Antibody recognition of competence protein ComEA

An arginine stands out from a helix of ComEA, a competence protein from Alphaproteobacteria, with acidic residues on either side of it. This helix and its surroundings form the site for the antibody Fv examined here. All structures and outcomes described are computed predictions, with no affinity measurements behind them.

Target sequence: MTESRSVDVNTASADELDALPGPRGHGPEIVRYRDERGGFTDLRQLEEVPGLAGKVDGINAALTIGDR

Starting design: VH: QVQLVQSGAEVKKPGASVKVSCKAFGYTLTDGLMHWVRQAPGQGLEWVGWIDLGDVRTRYAQKFQGRVTMTRDTSISTAYMELSRLRSDDTAVYYCARTLGYSDMGVLAYWGQGTMVTVSS VL: DIQMTQSPSSVSASVGDRVTIACQASQSVYSFLNWYQQRPGKAPQLLIYKASTLASGVPSRFSGSGSGTDFTLTINSLQPEDFATYYCQQIFLSPYTFGGGTKLEIK

Here is the predicted structure of the unmutated complex.
């Protein structure tokens, strides 16, 4: 089994995020948060995304933060 | 229980500026977004932008970029929208509007009564 | 920008009728779609958010459905107070654009 290694949370589409097991079901809210807040500077900010509070440690393994 | 009360109607000449205020009652303007929406006479609704009441970041629709400034003064629970270099097609009712709660960003549950701004020579 | 197209622009109906109003987005907005009612001379009032959730105090004769690009507002058994203009708004990506509105008139 080969899986994608890292997906940039600041540029990925909602569908690309939903293709990952961790953030699946949360892609649109992540993209919406990103748009409203001007991007992520720390993956712990995913705790602020509606529906993700308390779930970040389980979903951030396949995500990276690229430059904006 | 949230009430937003806006400043009164304004008549302006082309080239002038207008600053509309929106005072909150029963709610503190310390976090969340305040949106501004306008409606030209007989026309539909047009989103102008928002200000983050906590950190004062703003987002404006591109057509207003460079002419609109949104601010707030938390000590008097008031948000402001200023539009400069007014043109006749800026004639509209301007509304402030606010979310149901912080986590419902963009869901405009509370609206001010509107401020008519008329731009005529 | 995401463009929102409402149809019809106006509709005539009678008290007791069922009316549907459509809203189409130029790209997927998932479920980030609100509906507002505006009576003449009044500010808009929120009816429905997240495509299908009724706002507090809104009668159950109003319902919303859809996701992605196609959305519907349905009013079952129209009441006299329902004659107003209805707007959809996407809130997925700024600018948070509105549809052009649908005026509901008494027949």
């Amino acid at each position: 089994m080969t899986e994608s290694r890292s997906v940039d949370v600041n540029t990925a589409s909602a569908d690309e995020l939903d293709a990952l097991p961790g953030p699946r079901g949360h892609g649109p809210e992540i993209v919406r948060y990103r748009d409203e807040r001007g991007g992520f500077t720390d993956l712990r900010q995913l705790e602020e995304v509606p529906g993700l509070a308390g779930k970040v440690d389980g979903i951030n393994a396949a995500l990276t933060i690229g430059d904006r | 229980q949230v009430q937003l009360v806006q400043s009164g109607a304004e008549v302006k000449k082309p080239g002038a500026s207008v600053k509309v205020s929106c005072k909150a009652f029963g709610y503190t303007l310390t976090d969340g977004l305040m949106h501004w929406v306008r409606q030209a006479p007989g026309q539909g609704l047009e989103w102008v932008g928002w200000i983050d009441l906590g950190d004062v970041r703003t987002r404006y629709a591109q057509k207003f970029q460079g002419r609109v400034t949104m601010t707030r003064d938390t000590s008097i629970s008031t948000a402001y929208m200023e539009l400069s270099r007014l043109r006749s097609d800026d004639t509209a009712v301007y509304y402030c509007a606010r979310t149901l709660g912080y986590s419902d960003m963009g869901v405009l549950a509370y609206w001010g009564q509107g401020t008519m701004v008329t731009v005529s020579s | 920008d995401i463009q929102m197209t409402q149809s019809p622009s106006s509709v005539s109906a009678s008290v007791g009728d069922r009316v549907t109003i459509a809203c189409q987005a130029s790209q997927s907005v998932y479920s980030f779609l609100n509906w507002y009612q505006q009576r003449p001379g009044k500010a808009p009032q929120l009816l429905i958010y997240k495509a299908s959730t009724l706002a507090s105090g809104v009668p159950s004769r109003f319902s919303g459905s859809g996701s992605g690009t196609d959305f519907t507002l349905t009013i079952n058994s129209l009441q006299p107070e329902d004659f107003a203009t209805y707007y959809c708004q996407q809130i997925f990506l700024s600018p948070y654009t509105f549809g052009g509105g649908t005026k509901l008139e008494i027949k």

Residues are numbered sequentially along each chain, and the antibody's are marked heavy or light. In the starting model the central arginine, target R32, lies against light F32 and F92 and hydrogen-bonds to the backbone of light I91. Both chains meet target D35 and E36, while the heavy chain also reaches target R37. Each mutant is made from, and compared with, the best design so far.

Mutant 1. Replacing F with Q at light position 32 and L with N at light position 93 gives a large predicted loss. Light F32, in CDR-L1, rests on target P28, E29 and R32, and light L93, in CDR-L3, lies against target D35. The mutant cannot be placed reliably on the target. Polar amides probably make poor substitutes for these nonpolar surfaces, although the two effects cannot be separated. Neither replacement is kept.

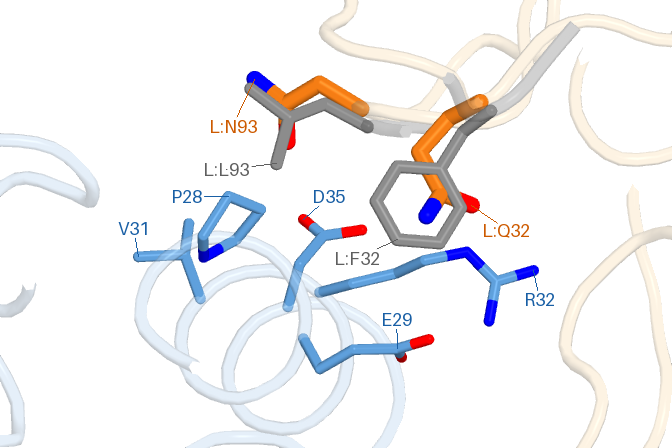
F to Q at light 32 and L to N at light 93, overlaid on the earlier pose, with old side chains gray, new ones orange and target P28, E29, V31, R32 and D35 blue. The close-ups each come from a single predicted structure, whose polar contacts are dashed; the discussion ignores those that don't recur across predictions.

Mutant 2. With M to K at heavy position 105 and S to E at light position 31, the modelled interface deteriorates sharply. Heavy M105, in CDR-H3, leans on target E36 and hydrogen-bonds through its backbone to target R32, whereas light S31 has no lasting contact. The mutant has no dependable binding geometry. Lysine might seem suited to a nearby glutamate, but partly burying a charge can cost more than pairing returns. Either replacement could be responsible, and both are dropped.

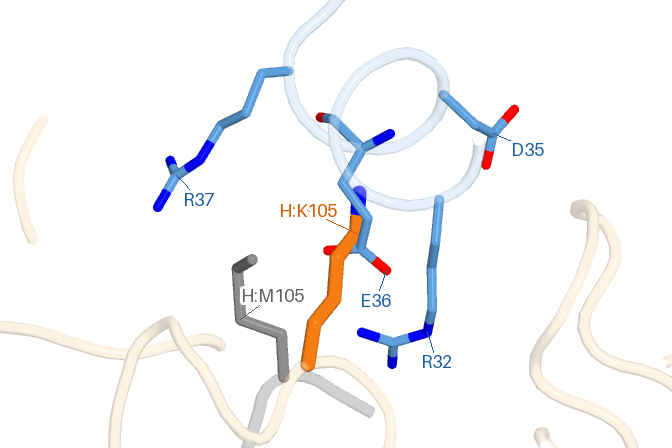
M to K at heavy 105, overlaid on the earlier pose beside target R32, D35, E36 and R37.

Mutant 3. Y to R at light position 30 is expected to hurt greatly. This CDR-L1 tyrosine covers target A14 and P28 and hydrogen-bonds to target D15. Arginine could in principle pair with that aspartate, yet no convincing arrangement emerges. The patch appears to prefer a flat ring with a polar tip, and the tyrosine stays.

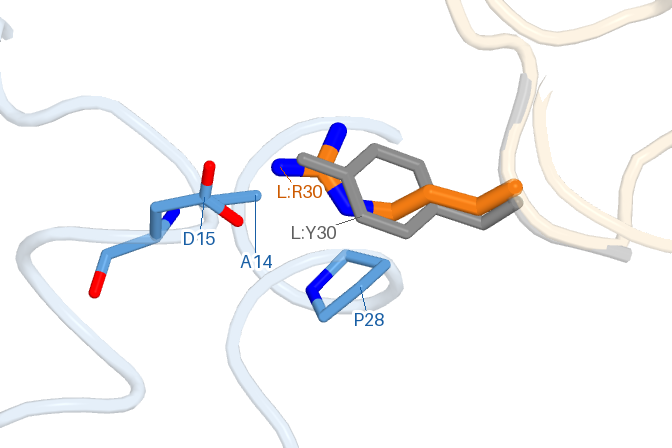
Y to R at light 30, superimposed on the earlier pose with target A14, D15 and P28.

Mutant 4. M to P at heavy position 105 leaves predicted binding about level. Proline has no backbone NH to donate, and the hydrogen bond to target R32 disappears, as does the one from light Y96 to target E36. The ring instead sits against both target residues, which may offset these losses. The starting design remains the best so far.

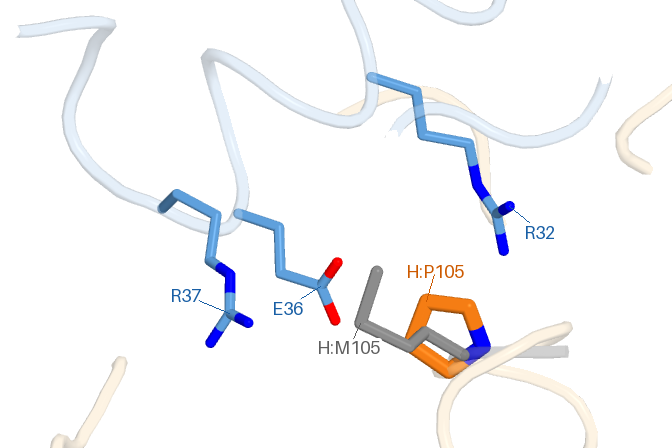
M to P at heavy 105, with target R32, E36 and R37.

Mutant 5. R to Q at heavy position 57, together with I to H at light position 91, brings a predicted loss. Heavy R57, in CDR-H2, lies along target R37 despite their shared charge and bonds to its backbone. Light I91 holds target R32 through the main chain. The mutant's placement is too uncertain to describe new contacts. A shorter reach at the first position or a disturbed loop at the second could explain the result, and neither is retained.

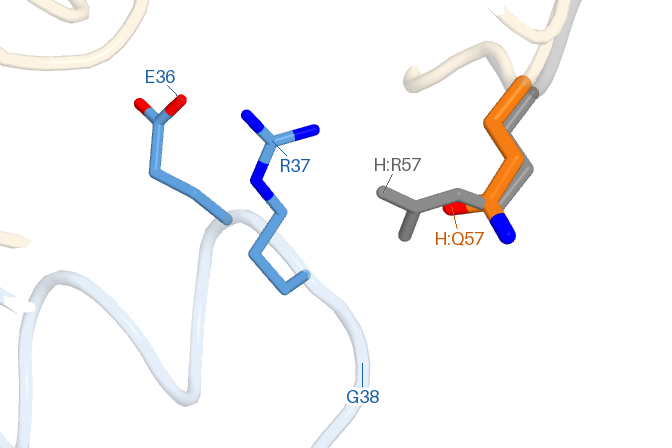
R to Q at heavy 57, overlaid on the earlier pose near target E36, R37 and G38.

Mutant 6. On combining Y to G at heavy position 102 with M to P at heavy position 105, the modelled interface improves. Glycine gives up the tyrosine's packing and hydrogen bond with target R37, and proline only grazes target E36, without the earlier backbone bond to target R32. However, heavy D104 now forms a salt bridge with that arginine. A flexible residue and a rigid one may together reshape CDR-H3 to present the aspartate. Since proline alone is neutral, glycine seems to matter, by itself or in partnership. Both are carried forward.

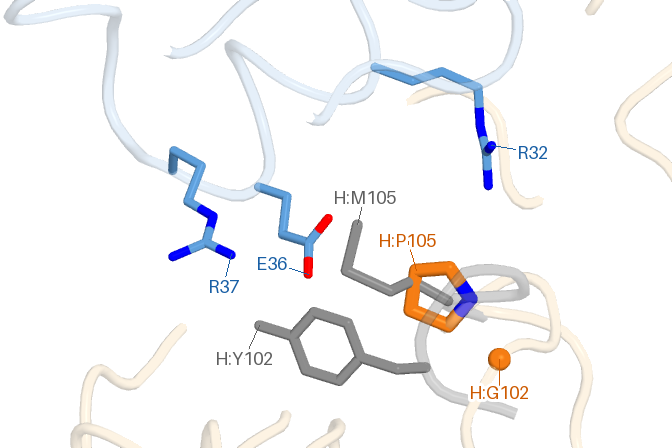
Y to G at heavy 102 and M to P at heavy 105, with target R32, E36 and R37.

Mutant 7. L to D at heavy position 33 is expected to hurt. Neither residue at this CDR-H1 position touches the target consistently, so direct contacts do not explain the result. An added negative charge in the neighbourhood of target E36 is one possible cause. Leucine is retained.

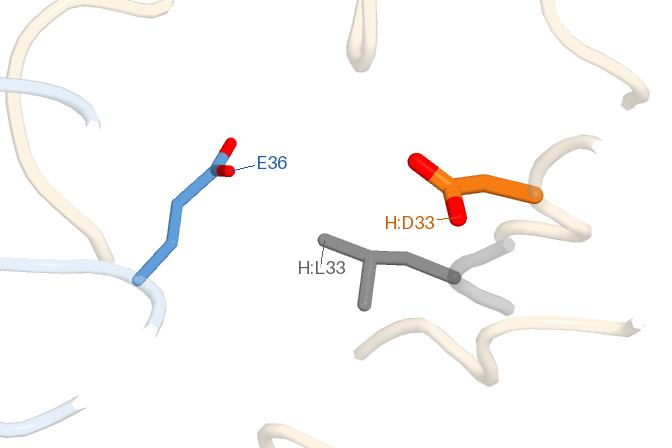
L to D at heavy 33, with target E36.

Mutant 8. Y to F at light position 96 yields a predicted gain. Both rings merely brush target D35, and in the best design so far the tyrosine no longer bonds to target E36. The new contacts arise elsewhere: heavy R57 forms a salt bridge with target E36, and heavy R59 bonds to that glutamate's backbone. Removing a hydroxyl with no target partner may let the helix settle toward CDR-H2. The phenylalanine is kept.

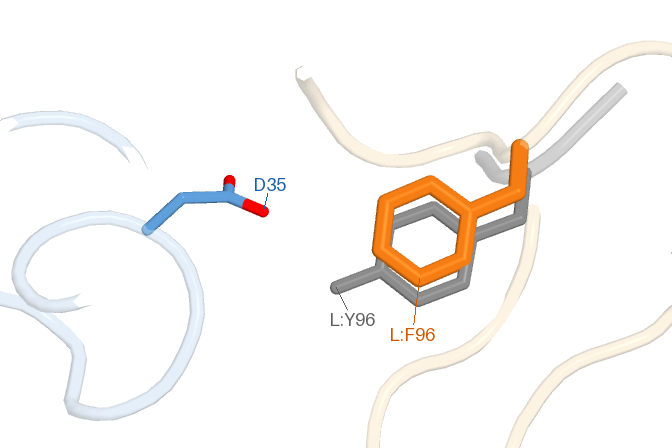
Y to F at light 96, with target D35.

Mutant 9. Two replacements in CDR-H2, D to Y at heavy position 52 and R to Y at heavy position 59, produce a large predicted loss. Heavy D52 by now sits near the like charge of target E36, and the tyrosine replacing it gains packing and a hydrogen bond with target R37. Heavy Y59, however, loses the arginine's salt bridge to target D35 and its bonds to the backbone of target D35 and E36. Heavy R57 also trades its bridge with target E36 for a bond to the backbone of target R37. The lost charge pairs seem to outweigh these additions, even with heavy L33 and P105 newly resting on target E36. The mutant is set aside.

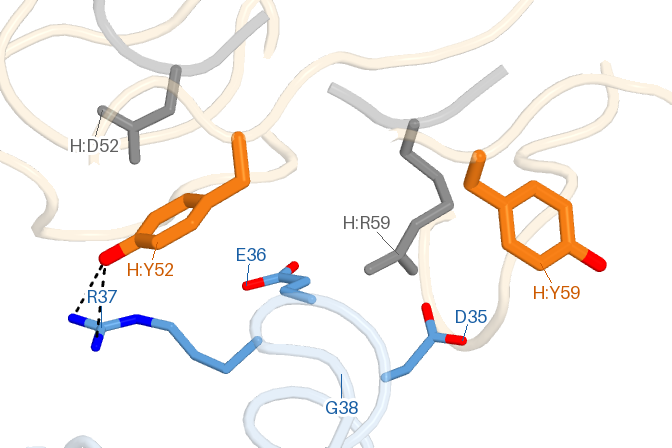
D to Y at heavy 52 and R to Y at heavy 59, with target D35, E36, R37 and G38.

Mutant 10. P to R at heavy position 105, with L to I at light position 93, is expected to hurt severely. Beforehand, proline skims target E36 and leucine lies against target D35; afterwards, no reliable complex is obtained. As with the lysine in mutant 2, a long cation may fit poorly at heavy 105, but branching at light 93 could also be at fault. Neither replacement goes forward.

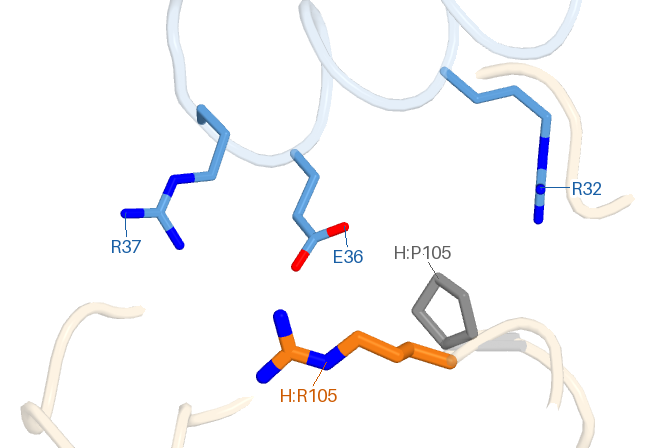
P to R at heavy 105, superimposed on the earlier pose with target R32, E36 and R37.

Mutant 11. After R to A at heavy position 57, the modelled interface deteriorates markedly. Arginine engages both the carboxylate and the backbone of target E36 while lying along target R37. Alanine reaches neither residue. This single replacement suggests that a long hydrogen-bond donor is worth any repulsion between the two arginines, and heavy R57 stays.

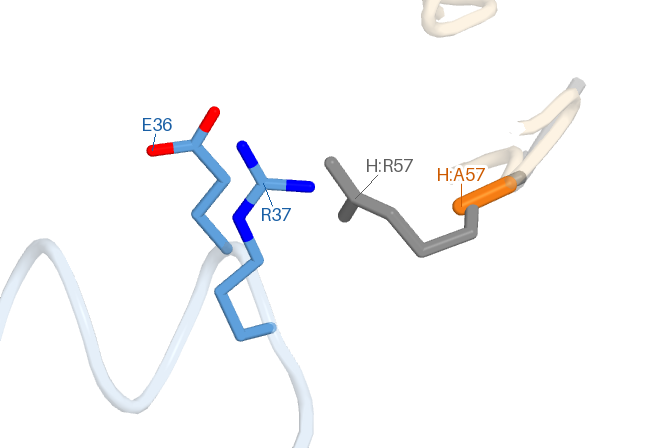
R to A at heavy 57, with target E36 and R37.

Mutant 12. V to I at heavy position 107 is expected to help. Neither side chain makes a persistent target contact, but heavy P105 now rests more fully on target E36, and light K50 comes near the like charge of target R32. The effect is presumably indirect, perhaps because the extra carbon supports CDR-H3 from within. Isoleucine joins the best design so far.

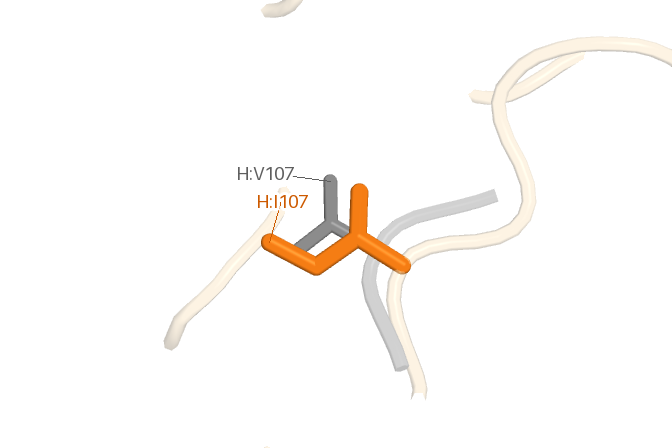
V to I at heavy 107, with no target residue near enough to be drawn.

Mutant 13. A to Q at light position 55 and I to G at light position 91 together cause a large predicted loss. Light A55, in CDR-L2, has no regular target partner, while light I91 bonds to target R32 through its backbone. The mutant's position on the target is unresolved. Glycine could make the same bond, but the isoleucine side chain may be what holds the backbone in place. A cost from glutamine cannot be excluded, and both are discarded.

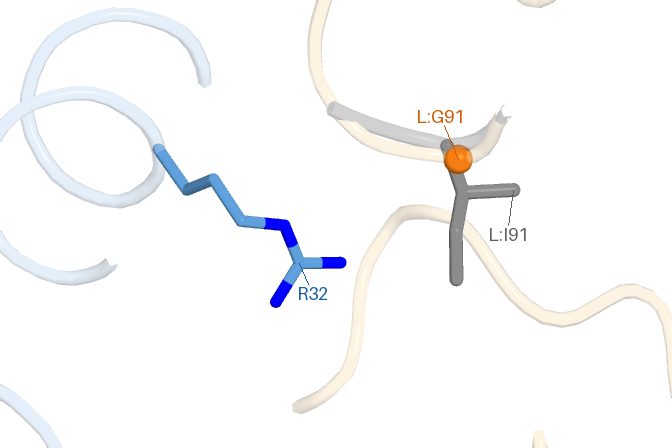
I to G at light 91, overlaid on the earlier pose beside target R32.

Mutant 14. With D to G at heavy position 104, the modelled interface deteriorates. The salt bridge to target R32 vanishes, and heavy P105 loses its packing against target E36. That proline gains a backbone hydrogen bond to target R32, and light K50 no longer lies close to the arginine, but these changes apparently cannot make up for the charge pair. Aspartate remains.

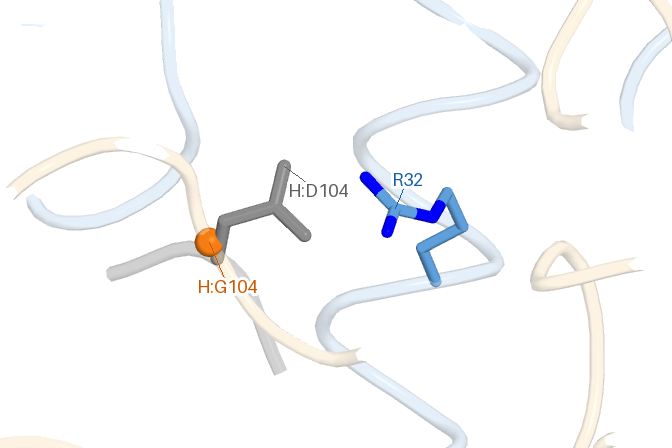
D to G at heavy 104, with target R32.

Mutant 15. R to P at heavy position 59 results in a predicted loss. Proline keeps neither the salt bridge to target D35 nor the bonds to the backbone of target D35 and E36. Heavy R57 is no longer close to the charge of target R37, but this relief seems insufficient. The result supports the role inferred for heavy R59 in mutant 9, and the arginine is kept.

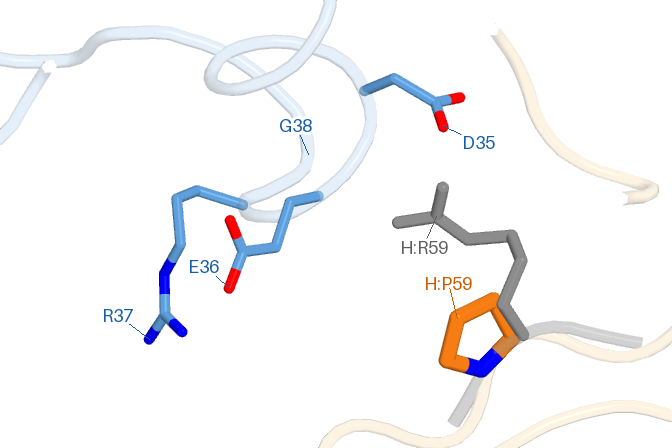
R to P at heavy 59, with target D35, E36, R37 and G38.

The best design overall is mutant 12, which carries Y to G at heavy 102, M to P at heavy 105, V to I at heavy 107 and Y to F at light 96. It shows a large predicted gain over the start, and its interface is modelled with moderate confidence.

Final design: VH: QVQLVQSGAEVKKPGASVKVSCKAFGYTLTDGLMHWVRQAPGQGLEWVGWIDLGDVRTRYAQKFQGRVTMTRDTSISTAYMELSRLRSDDTAVYYCARTLGGSDPGILAYWGQGTMVTVSS VL: DIQMTQSPSSVSASVGDRVTIACQASQSVYSFLNWYQQRPGKAPQLLIYKASTLASGVPSRFSGSGSGTDFTLTINSLQPEDFATYYCQQIFLSPFTFGGGTKLEIK

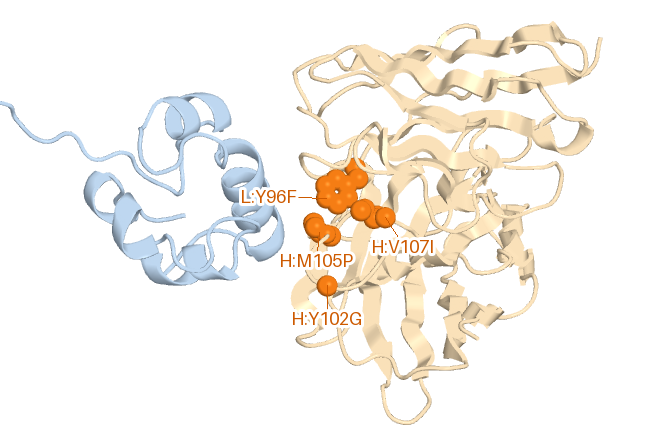
The whole final complex, with the target pale blue, the antibody pale orange and side chains that differ from the start as orange spheres.

The predictions favor a binder that surrounds target R32 with aromatic rings at light 32 and 92, a backbone hydrogen bond from light I91 and a carboxylate at heavy 104. Tyrosine at light 30 suits target A14, D15 and P28. At the acidic end of the helix, arginines at heavy 57 and 59 are preferred: in the final model both bond to the target backbone, and heavy R59 also pairs with target D35. Heavy W50 and light L93 and S94 complete this surface, although none is tested alone. Behind these contacts, the models favor heavy G102 with P105, isoleucine at heavy 107 and phenylalanine at light 96.

They disfavor removing either CDR-H2 arginine or heavy D104, placing arginine at light 30, and adding an acid at heavy 33. Paired replacements also caution, less conclusively, against a cation at heavy 105 and against giving up the nonpolar side chains at light 32, 91 and 93.